# Shaping a minibinder against a Sphingomonas carrier domain

How does a binder grip a surface that is both greasy and acidic? On this carrier domain-containing protein from Sphingomonas, the site is a mostly helical patch of methionine, isoleucine, leucine and valine, bordered by aspartates and glutamates. A binder has to cover the nonpolar groups without stranding the charges beside them.

The target sequence: MEFAQRIVELLSRSNATAAHDTDQDQAVSELEIDSLTFMDRIMQIEEQEDIILRDDEVDGIISAFRIRDIVEIFEQARQRRDNSKTSRI

The starting design, a 94-residue minibinder: SSDLAEELEAALEEAEASAKNEEDAYAALKAILSTIFKVLRRLRRMIRRSDDDEEVDELAEEYEELASFLRKNQSMLKFILKKRKKKEEEEEDD

Computed backbone of the complex, before any changes:
Amino acid sequence: MEFAQRIVELLSRSNATAAHDTDQDQAVSELEIDSLTFMDRIMQIEEQEDIILRDDEVDGIISAFRIRDIVEIFEQARQRRDNSKTSRI
Amino acid sequence: SSDLAEELEAALEEAEASAKNEEDAYAALKAILSTIFKVLRRLRRMIRRSDDDEEVDELAEEYEELASFLRKNQSMLKFILKKRKKKEEEEEDD
């Protein structure tokens, strides 16, 4: 399963039929969930993907407009994590 | 600890009392949410790393205090979500 798709599925908690490609264009407000549920889902992504967001990335999560904004933050954080390990270069 | 929820309630009351326009209120509420989120993340990580049951119980109480604050203050969330929707409409016009 693609990384972005895993993030979208955790955030939306939608039925499998509703979880696909165009969900990244969905506004965060359209999830219709409270702050605690939203924060819990973000923390679940951090734990499942072994990512620790920076404080400025957390600020970006709170300000995110579309699901894509959140996915992009996690993609950058994953790349940073991978680069900080003993990389092949 | 238990005083953090009191500080957050005072900050929320001050933001509501001093909100002269929606932009100031939005910024204050966003800062409050960001602070809560950073604390919840720290508490959750500490709980997962701890091998001391008493420490875990204390951290879980602090976590639940903040979670209860968020549940009590759902109207703050609705205000933030409305602002996000308004921002979306502006960005789609280009």

All structures and binding effects here come from computation, and none was measured. Every substitution is in the binder, which meets the target through its second and third helices. Each round is compared with the current lead, the best design up to that point.

## Round 1: S34T and K38L

The S34T/K38L variant shows essentially unchanged predicted binding. In the binder's second helix, T34 keeps serine's hydrogen bond to target D59 and adds some packing. L38 rests on target D55 and V58 as lysine does, but cannot form the salt bridge to D59. That bridge may be dispensable, or threonine may compensate. The starting design remains the current lead.

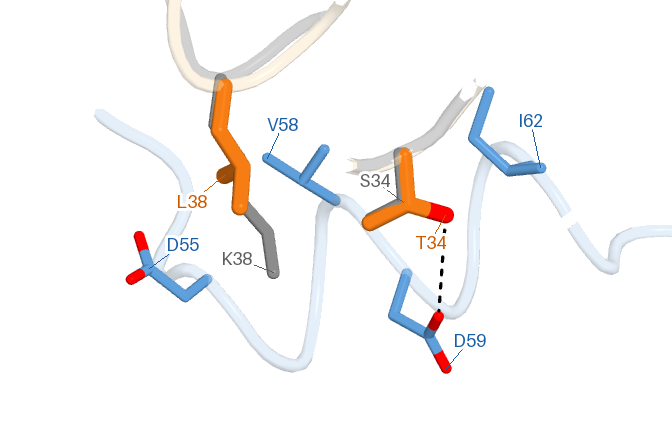
S34T and K38L near target D55, V58, D59 and I62, with old side chains in gray, new ones in orange and target residues in blue. Dashes in these pictures mark polar contacts in a single prediction; the text goes by what most predictions agree on, which may be fewer bonds.

## Round 2: F37A and R48K

The F37A/R48K variant is predicted to bind less tightly than the current lead. Binder F37 spreads across target M39, I42, M43, V58, I61 and I62, whereas alanine reaches only M39. Farther along the helix, K48 loses arginine's salt bridge to target E47 despite having the same charge. Either loss could explain the decline, and the pair is discarded.

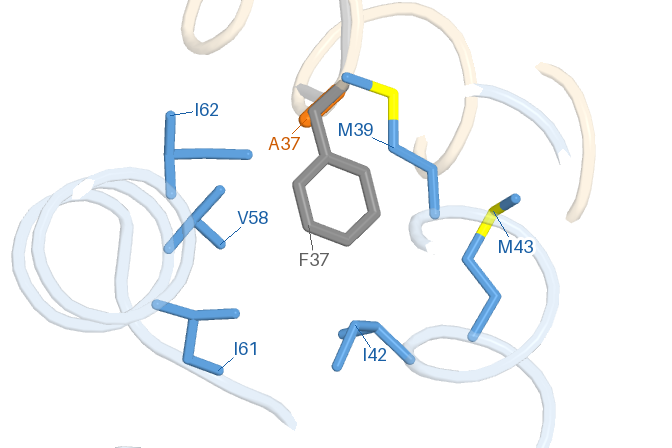
F37A beside target M39, I42, M43, V58, I61 and I62.

## Round 3: R41K and K83G

Within the binder, R41K and K83G do not appreciably alter predicted affinity. Lysine reproduces arginine's work at position 41: its hydrocarbon stem lies on target M43 and V58, while its charged tip pairs with E46 and hydrogen-bonds to the L53 backbone. Binder position 83 has no lasting contact either way. The current lead stands.

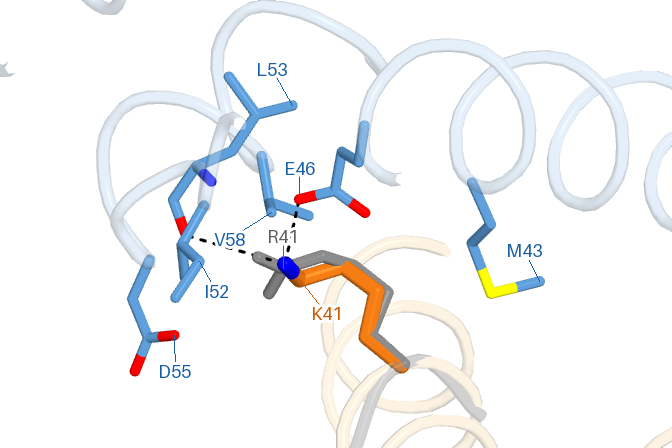
R41K among target M43, E46, L53 and V58.

## Round 4: L33N and K38F

Predicted binding, given L33N and K38F, drops sharply. No reliable pose emerges, so the new contacts cannot be read. In the current lead, binder L33 lies against target M39 and I62, a poor setting for a polar amide, and K38 pairs with target D59, which phenylalanine cannot do. Since round 1 tolerates losing that bridge, asparagine or the ring's bulk is the likelier cause. Neither substitution is kept.

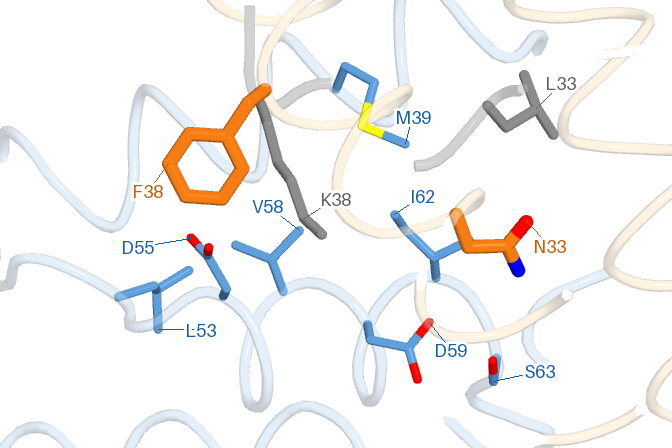
L33N and K38F with target M39, D55, V58, D59 and I62.

## Round 5: R45M and K85R

The R45M/K85R variant shows about the same predicted binding. Binder R45 only grazes target I52, and methionine finds no stable partner. In the third helix, R85 trades lysine's faint contact with target F65 for a salt bridge to E30. An extra ion pair at the rim may be worth little because water competes for both charges. The current lead stays.

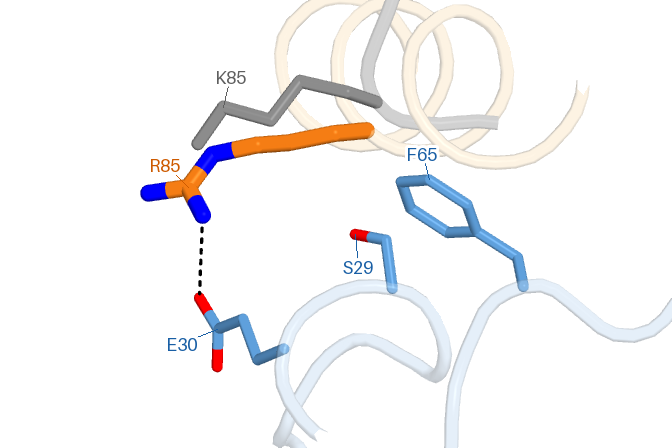
K85R near target S29, E30 and F65.

## Round 6: Q74E and K78G

The Q74E/K78G variant is predicted to bind more tightly than the current lead. Binder Q74 simply rests on target D34, whereas E74 also hydrogen-bonds to the side chain and backbone of S35. Target S35 lies at the start of a helix, where free backbone NH groups typically welcome a carboxylate. G78 brushes S35, replacing a lysine with no persistent contact.

Elsewhere, binder L81 gains packing on target S35 and F38, and R84 bonds to the target's A64 backbone, though K30 and F37 lose some packing. Glycine may let the third helix settle closer, but the two effects cannot be separated. Both substitutions enter the current lead.

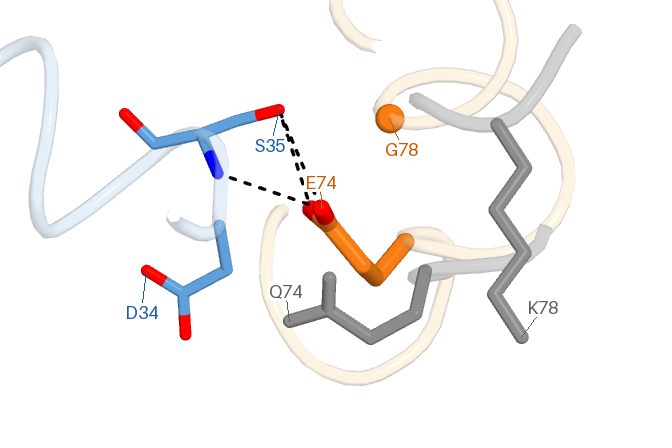
Q74E and K78G beside target D34 and S35.

## Round 7: R48W and R71G

Within the binder, R48W and R71G decrease predicted affinity. Tryptophan gives up the salt bridge to target E47 and finds nothing in exchange, while glycine removes the side chain lying on target L36. As in round 2, losing R48 accompanies a decline, though again with a second substitution present. The pair is set aside.

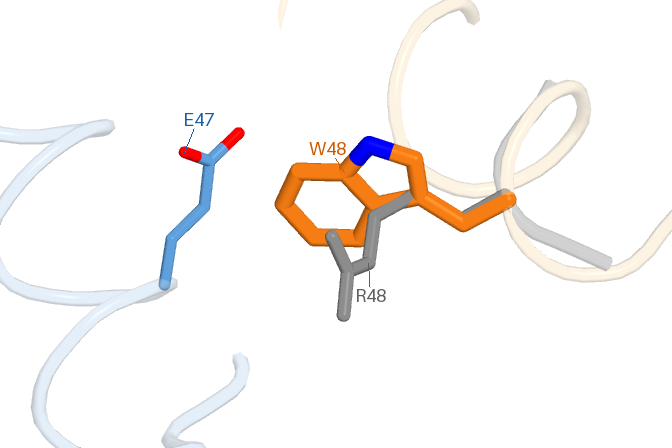
R48W near target E47, with the old binder superimposed on the new pose.

## Round 8: F37M and R41K

Predicted binding, given F37M and R41K, stays roughly level. Binder M37 covers the same target residues as the current lead's phenylalanine: M39, I42, V58, I61 and I62. This suggests that the patch needs nonpolar bulk but no aromatic ring. K41 again holds target E46 and the L53 backbone, while binder R84 loses its hydrogen bonds to the target backbone. The current lead is retained.

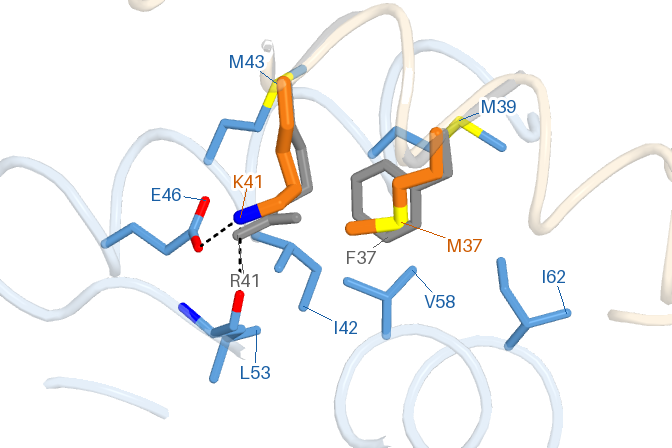
F37M and R41K with target M39, I42, M43, E46, L53, V58 and I62.

## Round 9: E74N and L81A

The E74N/L81A variant shows reduced predicted binding. The shorter, neutral N74 keeps the hydrogen bond to the target's S35 backbone but loses the one to its hydroxyl. Alanine gives up leucine's packing on target S35 and F38, and binder L70 and R84 also lose contacts. A looser third helix plausibly outweighs new packing on target M43, and neither substitution is adopted.

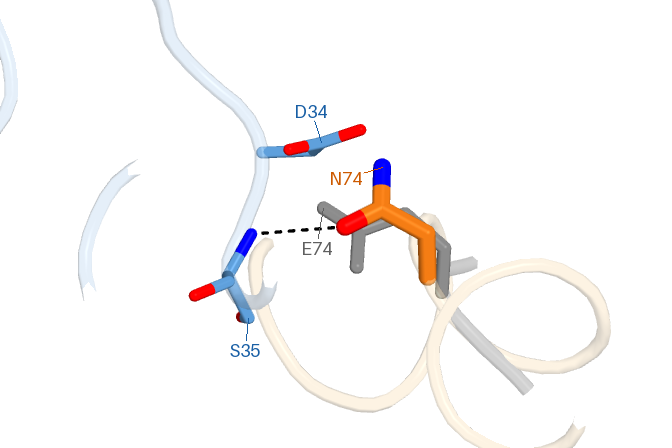
E74N next to target D34 and S35.

## Round 10: E74G and G78Y

The E74G/G78Y variant is predicted to bind less tightly than the current lead. Without a side chain, binder G74 retains only a backbone hydrogen bond to target S35. Y78 merely skims target V28, S29, I33 and S35, while binder L70 and L81 pull away from S35. The ring may act as a wedge, or losing glutamate may be enough. The current lead keeps E74 and G78.

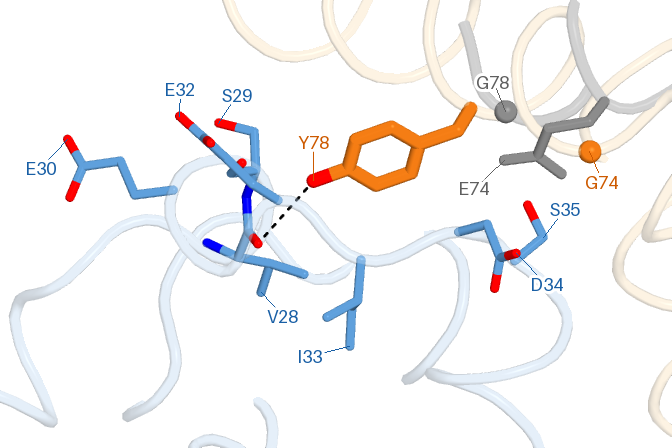
E74G and G78Y near target V28, S29, I33, D34 and S35.

## Round 11: L70V and R84M

Within the binder, L70V and R84M leave predicted affinity about the same. Valine still packs on target L36 and M39, though no longer on S35. Methionine cannot make arginine's hydrogen bonds to the backbone of target I62 and A64. As in round 8, those bonds appear expendable. The current lead does not change.

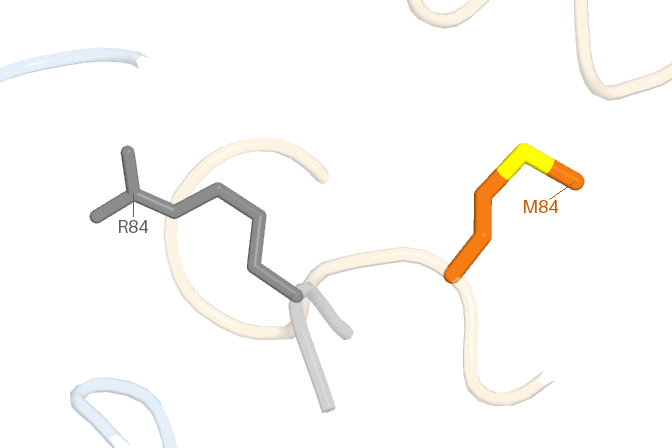
R84M, with the old binder superimposed on the new pose and no target residue close enough to draw.

## Round 12: L33R and R84A

Predicted binding, given L33R and R84A, drops. Binder R33 still touches target I62 and gains a hydrogen bond to S35, but leaves M39, and binder L81 loses its packing too. A84 forfeits the same backbone bonds that M84 loses without evident cost. Suspicion therefore falls mainly on putting a charge at the nonpolar position 33. The pair is dropped.

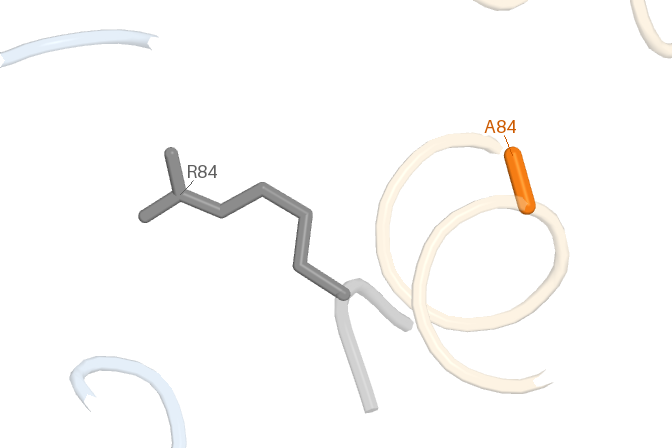
R84A, with the old binder overlaid on the new pose and no target residue near enough to show.

## Round 13: A25L and F37L

The A25L/F37L variant shows improved predicted binding. Binder L37 keeps target M39, V58 and I62 but gives up I42 and I61, while its neighbors I36 and L40 gain packing on target M39 and M43. Binder L81 loses target F38, and position 25 has no stable target contact before or after.

The contacts do not fully explain the gain. Leucine may seat the helix better while retaining bulk that alanine lacks, or L25 may help the binder's own fold. Both substitutions join the current lead.

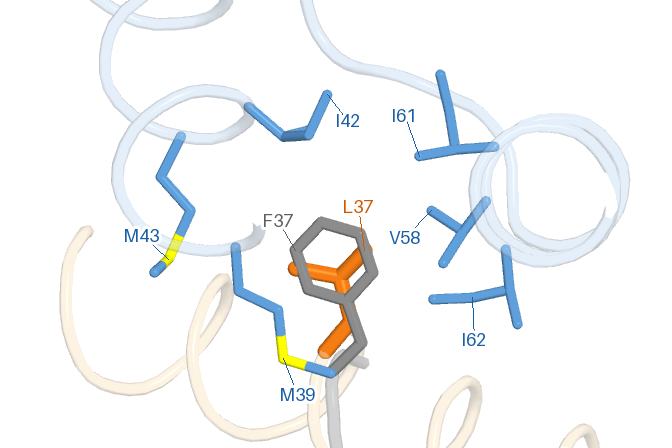
F37L against target M39, I42, M43, V58, I61 and I62.

## Round 14: L33M and K38R

The L33M/K38R variant is predicted to bind about as tightly as the current lead. Binder M33 preserves the packing on target M39 and I62, and R38 preserves both the packing on target D55 and V58 and the salt bridge to D59. Each keeps the chemistry of the residue it replaces, which probably explains the tie. The current lead holds.

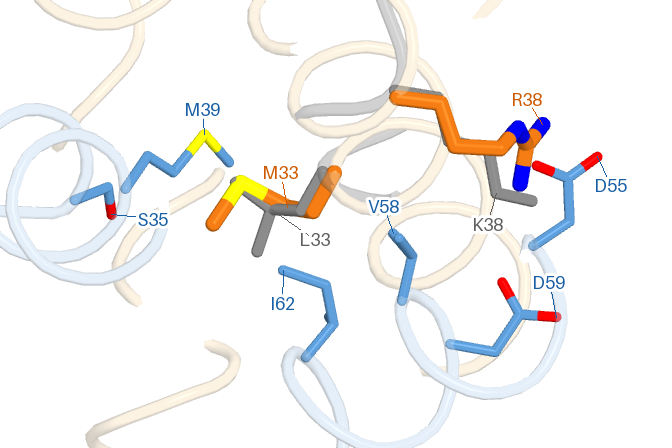
L33M and K38R with target M39, D55, V58, D59 and I62.

## Round 15: L70V and K87V

Within the binder, L70V and K87V make little difference to predicted affinity. V70 matches leucine's contacts with target S35, L36 and M39, and position 87 stays clear of the target. Together with round 11, this suggests that either aliphatic residue serves at binder position 70. Neither substitution is carried forward.

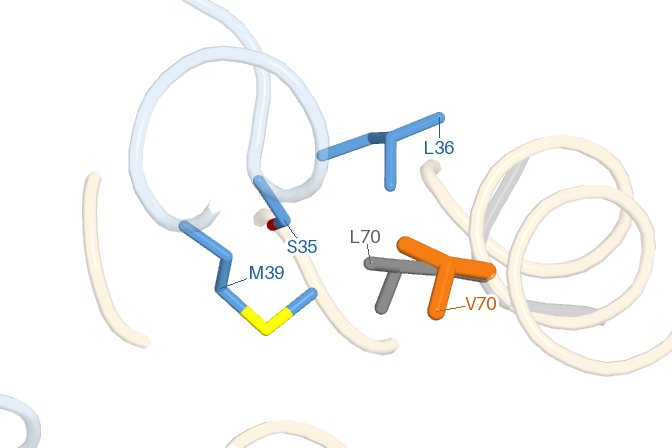
L70V beside target S35, L36 and M39.

## Round 16: R44Q and E88L

Predicted binding, given R44Q and E88L, falls steeply. Binder R44 forms salt bridges to target D40 and E47, whereas neutral glutamine keeps only the packing on M43. L88 loses glutamate's contact with target F65, and binder K30 and L33 also lose packing on the nonpolar patch. Arginine probably anchors the helix between the acids, although E88L may share the blame. The pair is rejected.

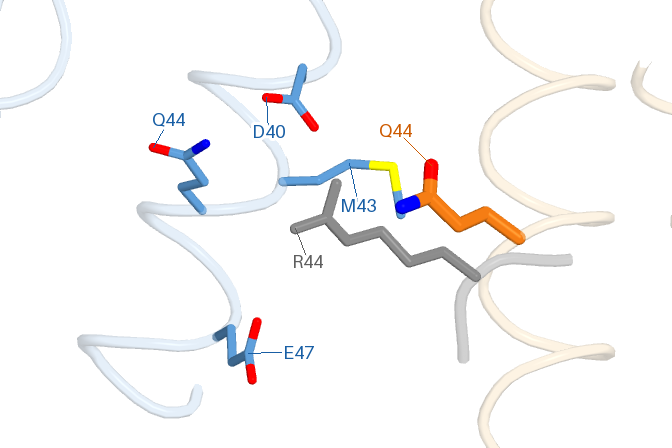
R44Q among target D40, M43, Q44 and E47.

## Round 17: R45E and A67Y

The R45E/A67Y variant shows reduced predicted binding. Binder E45 loses arginine's packing on target I52 and brings negative charge toward an acidic surface. Y67 stays on target L36 and hydrogen-bonds to D40, but binder Y63 loses its own bond to D40, so the gain is only an exchange. Charge repulsion or crowding could explain the decline, and the current lead is kept.

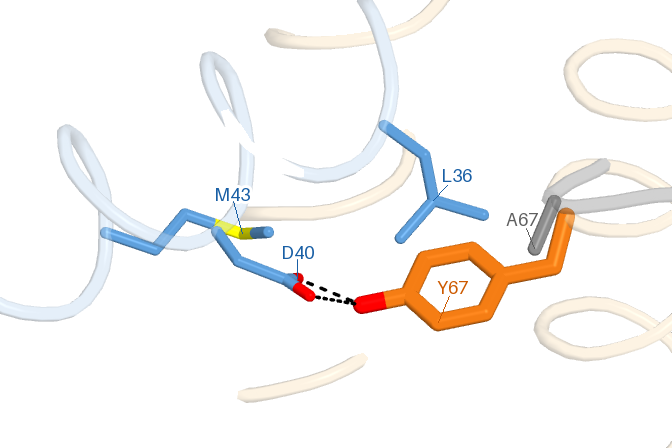
A67Y near target L36, D40 and M43.

## What this target wants from a binder

The best design is the one from round 13, carrying A25L, F37L, Q74E and K78G. It has a confidently modelled interface and is predicted to bind far better than the starting design.

Its sequence: SSDLAEELEAALEEAEASAKNEEDLYAALKAILSTILKVLRRLRRMIRRSDDDEEVDELAEEYEELASFLRKNESMLGFILKKRKKKEEEEEDD

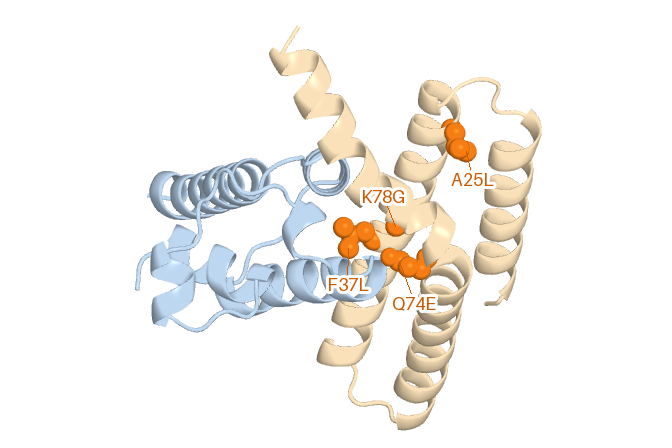
The whole final complex, with the target in pale blue, the binder in pale orange and side chains that differ from the start as orange spheres.

Because substitutions come in pairs, preferences at single positions remain inferences. At the center, the predictions favor nonpolar side chains over target M39, M43, V58 and I62. Leucine or methionine suits binder position 33. Position 37 does best with leucine, in the company of L25, and accepts methionine or phenylalanine. Binder I36 and L40 extend this surface, and leucine or valine at 70 covers target L36.

Around that center, the predictions favor positive residues facing the target's acids: binder R44 between D40 and E47, R48 at E47, and arginine or lysine at 41 for E46. The charge at binder 38 and the backbone bonds from R84 seem less important. On the third helix, the favored combination is E74 bonding to target S35, with glycine at 78 and leucine at 81.

The predictions disfavor variants with a polar or charged residue at binder position 33, alanine at 37, replacement of R44, R48 or E74, or an acid at 45. Aromatic rings at binder positions 38, 48, 67 and 78 also appear only in designs predicted to bind more weakly.